The starting design is a nanobody that sits against the strands and a neighbouring helix of CheW, a purine-binding chemotaxis protein from a Bacillota bacterium.

Target: MFFYYIKIIGGVTVEKDNKVVILKTQDRKYAIDVYNVERILEYTKPKALPETSEHIIGIMSYEESILPVIDLNKRLYKEGYLDTGENKIVVIIWEDHRLGLMVDDVLEIKDIEEDKIHKKAEVNTEIKKEYLKGFIKEDEDIIIYLNPNKIFSSSQKEELKDVIKDS

Starting nanobody: QVQLQESGGGLVQPGGSLRLSCAASGSISFLLRMGWYRQAPGKQRELVAAISLVGITRYADSVKGRFTISRDNAKNTVYLQMNSLKPEDTAVYYCTASTLSSTSDYWGQGTQVTVSS

The two are predicted to dock like this:
Amino acid sequence: MFFYYIKIIGGVTVEKDNKVVILKTQDRKYAIDVYNVERILEYTKPKALPETSEHIIGIMSYEESILPVIDLNKRLYKEGYLDTGENKIVVIIWEDHRLGLMVDDVLEIKDIEEDKIHKKAEVNTEIKKEYLKGFIKEDEDIIIYLNPNKIFSSSQKEELKDVIKDS
Amino acid sequence: QVQLQESGGGLVQPGGSLRLSCAASGSISFLLRMGWYRQAPGKQRELVAAISLVGITRYADSVKGRFTISRDNAKNTVYLQMNSLKPEDTAVYYCTASTLSSTSDYWGQGTQVTVSS
């Protein structure tokens, strides 16, 4: 079930719609609401941390704070990929913090109509559907529509917050 | 490519107010974070305020409670209301904006703010 509402923050009116950013990681595409995106950074290899979850590539400095950098393929499919030096980091607003998503490219912004967002089992994936806003079918591609605030379990969220705090 | 043009700078007495504006023009597909930086002579550039597409704000500690950032997405314009100005606020103020198509921010030419004691 989707809830639509209009937000007014700091005198800015934000109309709630399904305007998304399409991200590419190797052979997979993800969508996130453009309103979750703060900015795009050039990839710099994050500093790895011992004994953290495999989807946490590492950390980097960001505006006097710590930015954990995430491998979405590892989080969602248990299959990571090596950085190529041509990657980008998509900085997203996540709860009261920031996270970096390592991606190969930021492809485009799209307006996605509600009736094109599917939740049915005809899309074969091991990802729990409660972690997603749905799936978007385009030609031969399946785009995973993410809610960044829901793709981590409670324990994974606490780990990320500890990484930000302890650094 | 995006061009940023600041306006509203000038000379003001301590305790006074100024409102800076910054309009983006050019080949704009979508603006994300916008903000204001400042640089006084002989000092490093510092962040003053930033505002996300959805209006989430960040302020330097030195300006909290005195400055207010806002934006008008329909006009691709960001504003900085500066109240209770102090001599240490004297600097060149630069507008910035981020886009999806670049990993580097766009920068304006800057506008001088002078608070004379």
């Amino acid at each position: 079930m989707f809830f639509y509402y209009i937000k007014i923050i700091g005198g800015v009116t934000v109309e709630k719609d399904n305007k998304v950013v399409i991200l590419k990681t190797q052979d997979r595409k993800y969508a996130i609401d453009v309103y979750n995106v703060e900015r795009i950074l050039e990839y710099t290899k994050p500093k790895a941390l011992p004994e953290t979850s495999e989807h946490i590539i590492g950390i980097m400095s960001y505006e006097e704070s710590i930015l954990p950098v995430i491998d979405l393929n590892k989080r969602l499919y248990k299959e990571g990929y090596l950085d190529t030096g041509e990657n980008k980091i998509v900085v997203i607003i996540w709860e009261d913090h920031r996270l970096g998503l390592m991606v190969d490219d930021v492809l485009e912004i799209k307006d996605i109509e509600e009736d094109k967002i599917h939740k049915k089992a005809e899309v074969n994936t091991e990802i729990k559907k409660e972690y997603l806003k749905g799936f978007i079918k385009e030609d031969e591609d399946i785009i995973i529509y993410l809610n960044p605030n829901k793709i981590f379990s409670s324990s994974q969220k606490e780990e990320l917050k500890d990484v930000i705090k302890d650094s | 490519q995006v061009q940023l043009q600041e306006s509203g700078g000038g000379l003001v007495q301590p305790g006074g107010s100024l409102r800076l504006s910054c309009a983006a023009s050019g080949s704009i597909s979508f603006l994300l974070r916008m903000g204001w930086y400042r640089q006084a002579p002989g000092k490093q550039r510092e962040l003053v305020a930033a505002i996300s597409l959805v209006g989430i704000t960040r302020y330097a500690d030195s300006v909290k409670g005195r400055f207010t950032i806002s934006r008008d997405n329909a006009k691709n314009t960001v504003y900085l209301q500066m109240n209770s100005l102090k001599p240490e606020d004297t600097a060149v103020y630069y507008c910035t904006a981020s886009t999806l198509s670049s990993t580097s921010d766009y920068w304006g030419q800057g506008t001088q703010v002078t608070v004379s004691s």

With residues numbered sequentially along each chain, CDR1 lies against the target's V34 and E38, CDR2 reaches its Y35, I93 and E63, and CDR3 covers a hydrophobic patch and the strand from R39 to E42. All structures and binding effects here are model predictions, and experiments might show something different. Each step edits the best design so far, the incumbent, and is judged against it.

The first step is F30A+G55L. F30 in CDR1 rests on the target's K19, V34 and I109, while G55 in CDR2 grazes its I9, G10 and V12. The pair is predicted to bind worse. A30 only brushes I109 and L55 finds no lasting partner, so lost packing may be the cost, though either edit could be responsible.

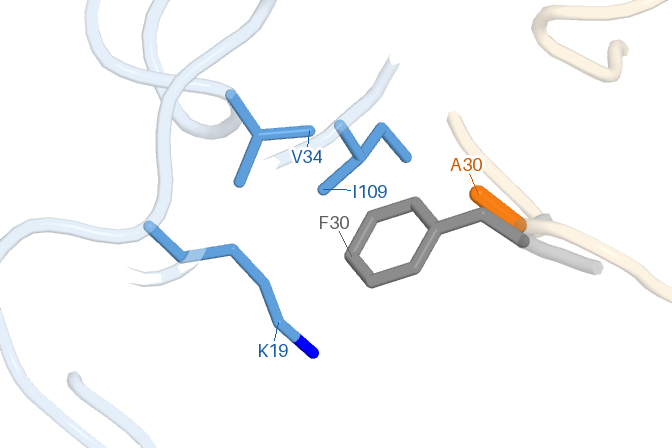
F30A beside the target's K19, V34 and I109, with the old side chain gray, the new one orange and target residues blue. Here and below, any dashes link polar atoms that lie close in one sampled model; the text goes by what most predictions agree on, which may be fewer bonds.

Next comes L100V, in CDR3, where leucine lies against the target's V21, I40, V106 and I109. Predicted binding is improved, and V100 joins the incumbent. Valine keeps V21 and I109 while giving up the others. A shorter, branched side chain may fit this hydrophobic patch more comfortably, though the contacts alone do not explain the gain.

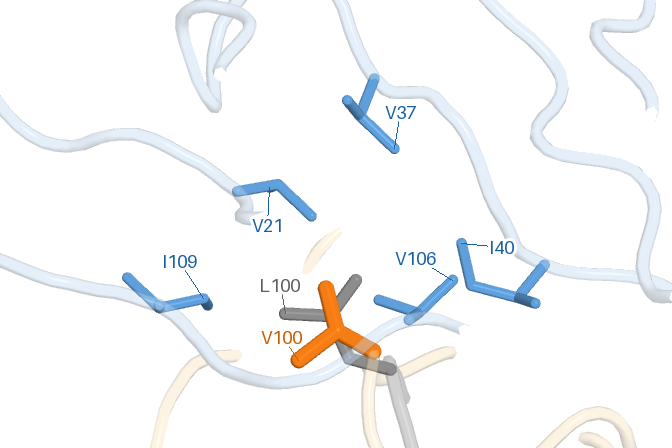
L100V among the target's V21, V37, I40, V106 and I109.

L32F+S98T changes L32 in CDR1, which leans on the target's E38, and S98 in CDR3, which skims E38 and R39. This is expected to hurt badly. F32 reaches the target's V21, V34, V37 and I109, and T98 meets R39 and hydrogen-bonds to the E38 backbone. The binder's V100 trades V21 for V106, hinting that the new ring crowds the patch it occupies.

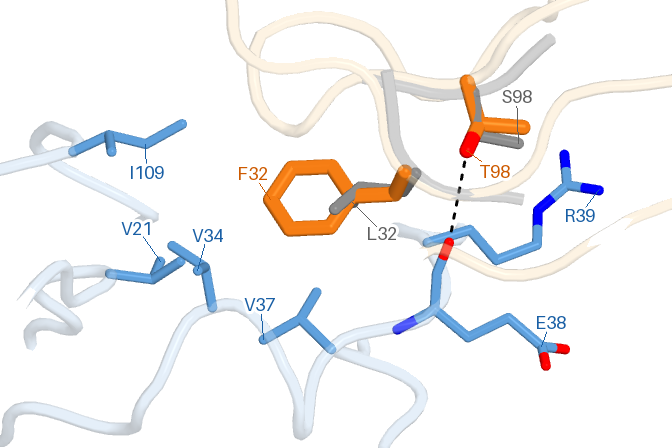
L32F+S98T with the target's V21, V34, V37, E38, R39 and I109.

L32N alone replaces the leucine against the target's E38 with a polar residue of similar size. Predicted binding is sharply reduced, and no reliable pose emerges. Leucine's nonpolar side chain probably helps seat the loop in a way that an amide cannot.

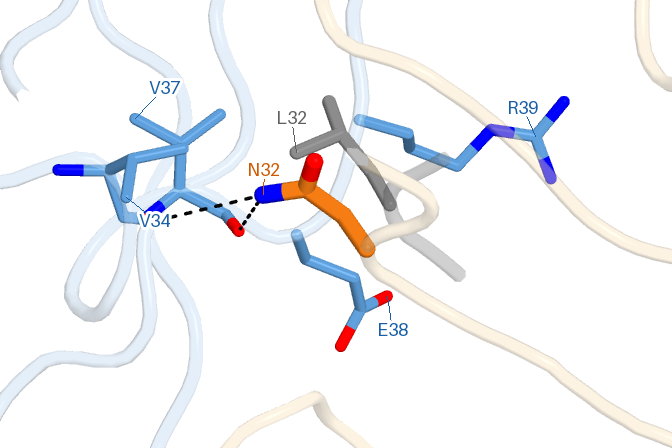
L32N near the target's V34, V37, E38 and R39.

The next step is R33Y+L53S. R33 in CDR1 makes a backbone-to-backbone hydrogen bond with the target's E38 and a salt bridge with E63, while lying close to the like-charged R39. L53 in CDR2 covers the target's helical V34 and Y35. The variant is predicted to bind far worse and cannot be placed with confidence. Removing a charge pair and a hydrophobic contact together may simply be too much.

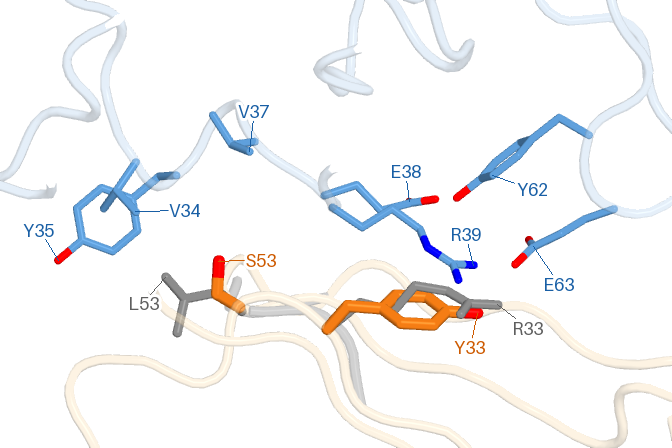
R33Y+L53S laid onto the incumbent's pose, near the target's V34, Y35, E38, R39 and E63.

L32Y+D105Y puts tyrosines in place of the leucine on the target's E38 and the CDR3 aspartate that forms a salt bridge with its R39. A large loss of binding is predicted, with no dependable pose. Bulk at position 32 is a plausible cause, as with phenylalanine, but the charge at 105 disappears too.

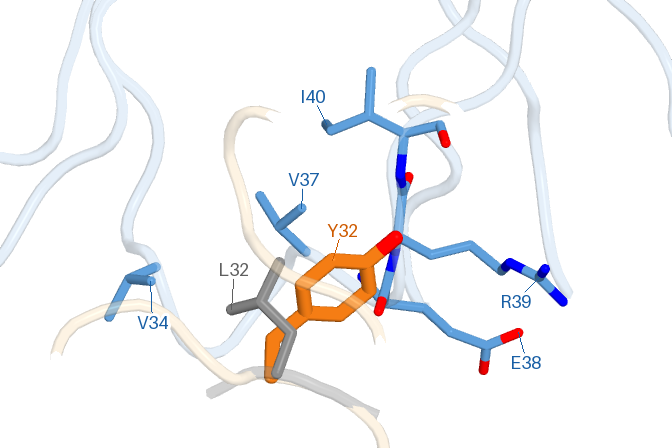
L32Y laid onto the incumbent's pose, beside the target's V34, V37, E38, R39 and I40.

F30P+L32P changes both the ring on the target's K19, V34 and I109 and the leucine on its E38. The edits are expected to hurt greatly, and the binder's placement becomes uncertain. Proline restricts the backbone and lacks an amide hydrogen, so the pair may distort CDR1 just ahead of R33.

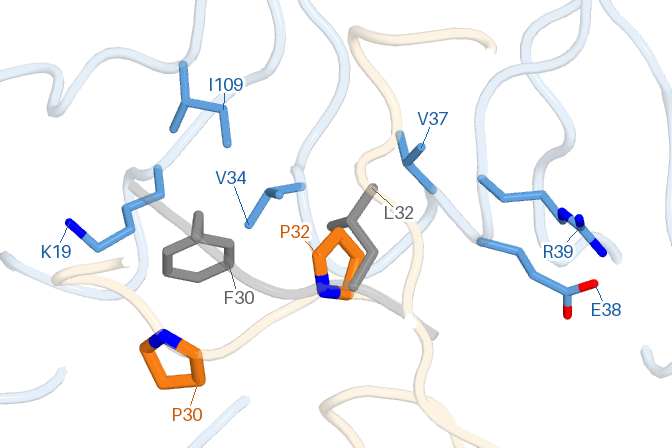
F30P+L32P laid onto the incumbent's pose, near the target's K19, V34, E38 and I109.

R33Y+V54L again replaces the arginine that pairs with the target's E63, and lengthens the CDR2 valine resting on its Y35. Predicted binding falls steeply. Y33 keeps the backbone bond to E38 and hydrogen-bonds to R39 and E63, while L54 stays on Y35. Both variants carrying Y33 fare poorly, suggesting that neutral hydrogen bonds cannot replace a positive charge between these glutamates, although neither isolates the edit.

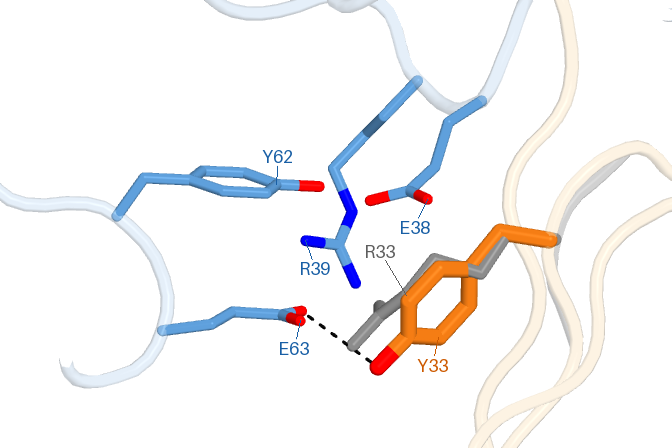
R33Y among the target's E38, R39, Y62 and E63.

F30Y+L32A adds a hydroxyl to the ring lying on the target's K19, V34 and I109, and trims the leucine on its E38. This design is predicted to bind much worse. Y30 retains only I109, and A32 scarcely reaches V37 and E38. The binder's R33 and S98 gain polar contacts with E38, but these apparently cannot offset the changes in CDR1, where alanine may leave a gap.

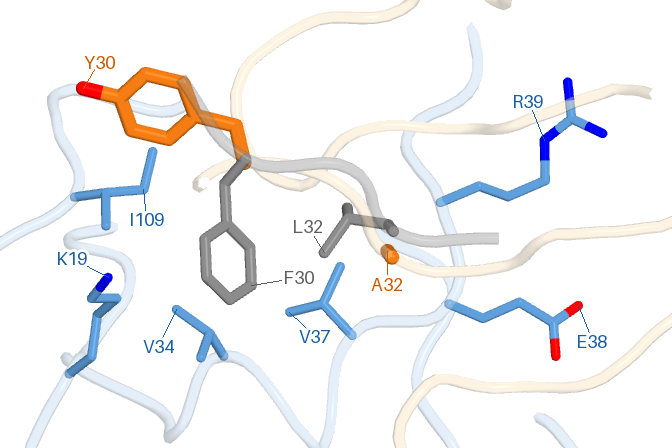
F30Y+L32A with the target's K19, V34, V37, E38, R39 and I109.

T103V+D105F moves to CDR3, where T103 lies along the target's I40, L41, E42 and K88, and D105 pairs with its R39. Predicted binding is essentially unchanged, so the incumbent stays. V103 keeps threonine's neighbours and adds a backbone hydrogen bond to R39, against which F105 now rests. The binder's R33 shifts away from R39 and engages E38 and Y62. The D105 salt bridge seems replaceable, at least with these compensations.

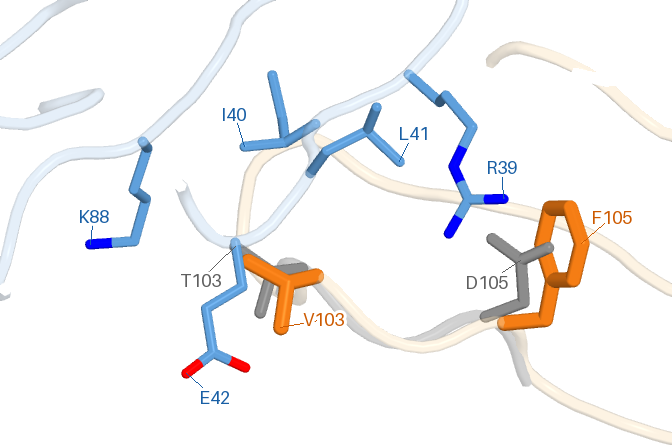
T103V+D105F along the target's R39, I40, L41, E42 and K88.

L32R+T103A puts a charge where leucine meets the target's E38, and shortens the threonine on its I40, L41, E42 and K88. The combination is expected to hurt severely and yields no trustworthy pose. Arginine might seem a natural partner for E38, but position 32 also borders hydrophobic residues, which could suit it poorly. Lost packing at 103 may contribute.

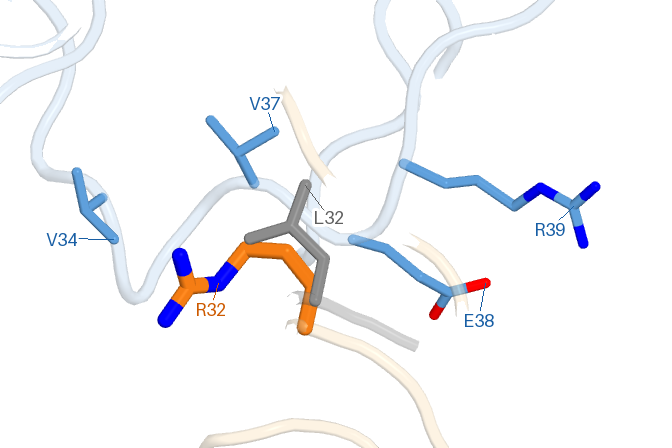
L32R beside the target's V34, V37, E38 and R39.

L32V+R58S shortens the leucine on the target's E38 and removes a CDR2 arginine that forms a salt bridge with its E63, close to the like-charged R98. Predicted binding is reduced. V32 still sits on E38, whereas S58 hardly reaches E63 or R98. The missing salt bridge is the likelier cause, despite added CDR3 contacts with the target's I40 and E42.

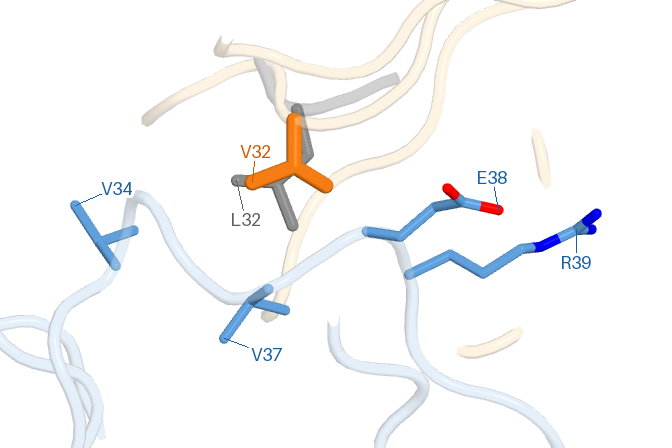
L32V near the target's V34, V37, E38 and R39.

F30V+S98A replaces the ring on the target's K19, V34 and I109, along with the serine at the edge of its E38 and R39. The result is predicted to bind better, and both edits enter the incumbent. V30 holds only I109, while A98 settles against R39 and the binder's R33 stops pressing on that arginine. The large ring is evidently dispensable here. Better packing around R39 may explain the gain, but the edits cannot be credited separately.

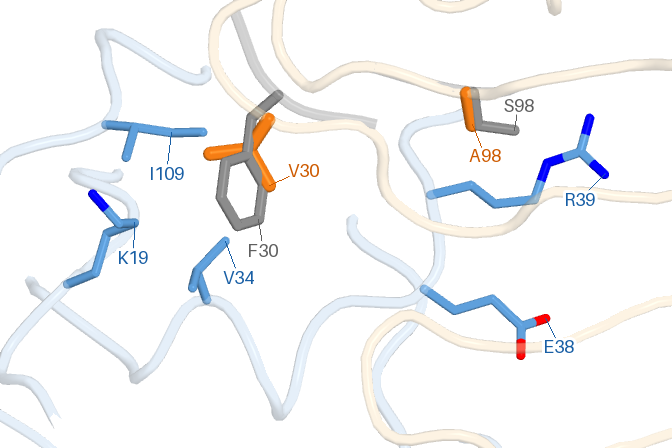
F30V+S98A with the target's K19, V34, E38, R39 and I109.

L32M+L53N swaps out the leucines that lie on the target's E38 and on its V34 and Y35. Binding is predicted to be far worse. M32 spreads across the target's V37, E38, R39 and I40, while N53 keeps Y35 but loses V34. Methionine's extra reach may disturb the fit, and a polar residue at 53 probably covers the helix poorly, as serine may have earlier.

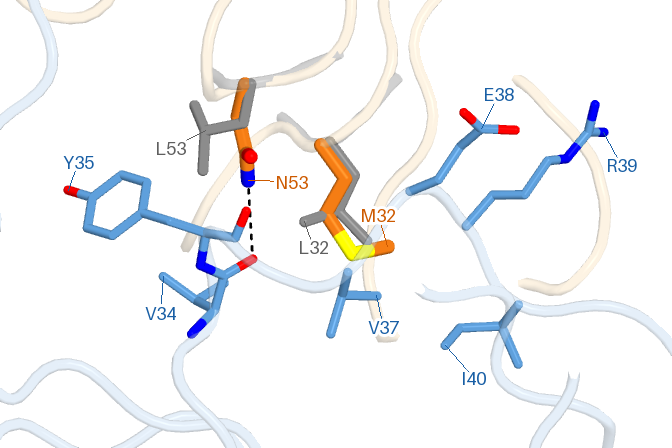
L32M+L53N beside the target's V34, Y35, V37, E38, R39 and I40.

L32V+S102N returns to the leucine on the target's E38, this time with a CDR3 serine that just grazes its I40. Predicted binding stays about level, and neither edit is kept. V32 touches V37 and E38, and N102 remains peripheral. The binder's V100 gains I40 and V106, but R33 loses its backbone bond to E38 and A98 leaves R39. Valine thus seems tolerable at 32, strengthening the suspicion that R58S caused the earlier drop.

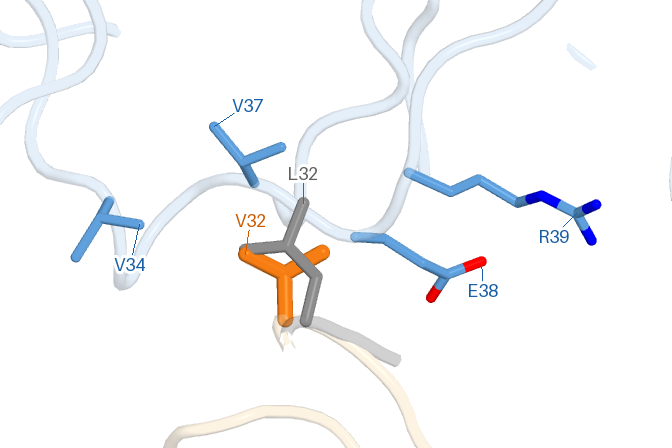
L32V with the target's V34, V37, E38 and R39.

V54S+R58K edits CDR2, where V54 rests on the target's Y35 and R58 pairs with its E63. The change is expected to help, and both edits are kept. S54 still contacts Y35, while K58 preserves the salt bridge and adds a hydrogen bond to the E63 backbone. Elsewhere, the binder's V100 gains V106 and its R71 leaves the target's V12. Lysine may fit the E63 loop more neatly, though serine could share the credit.

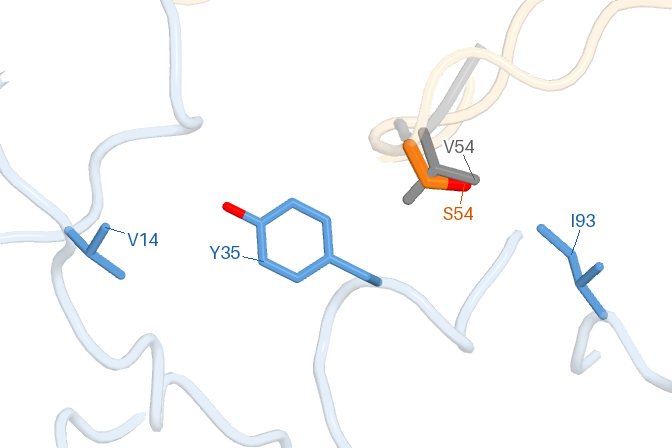
V54S near the target's V14, Y35 and I93.

The best design overall carries F30V+V54S+R58K+S98A+L100V. It has a confidently modelled interface and is predicted to bind far better than the start.

Final nanobody: QVQLQESGGGLVQPGGSLRLSCAASGSISVLLRMGWYRQAPGKQRELVAAISLSGITKYADSVKGRFTISRDNAKNTVYLQMNSLKPEDTAVYYCTAATVSSTSDYWGQGTQVTVSS

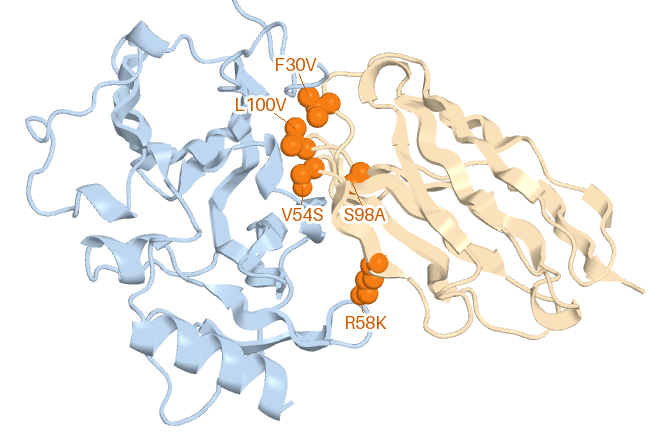
The final complex, with the target pale blue, the binder pale orange and side chains that differ from the start as orange spheres.

The predictions favor a binder that meets the target's V21, V106 and I109 with compact hydrophobic side chains. Valine at 100 has the clearest support, since that edit stands alone, and valine at 30 and alanine at 98 are favored as a pair. Position 32 appears to want a medium-sized, branched aliphatic residue against the target's E38: leucine, or possibly valine. Asparagine there is expected to hurt on its own, and aromatics, proline, alanine, arginine and methionine appear only in much poorer designs.

The target's acidic residues seem to call for positive charge, with R33 between E38 and E63, and K58 on E63. In CDR2, the predictions also favor keeping leucine at 53 over the target's V34 and Y35, while 54 accepts serine and I56 remains on the target's I93. In CDR3, threonine or valine at 103 suits the target's I40 to E42 stretch, and the salt bridge at 105 appears negotiable. The main things to avoid are bulk or polarity at 32, a polar residue at 53, and loss of either positive charge facing E63.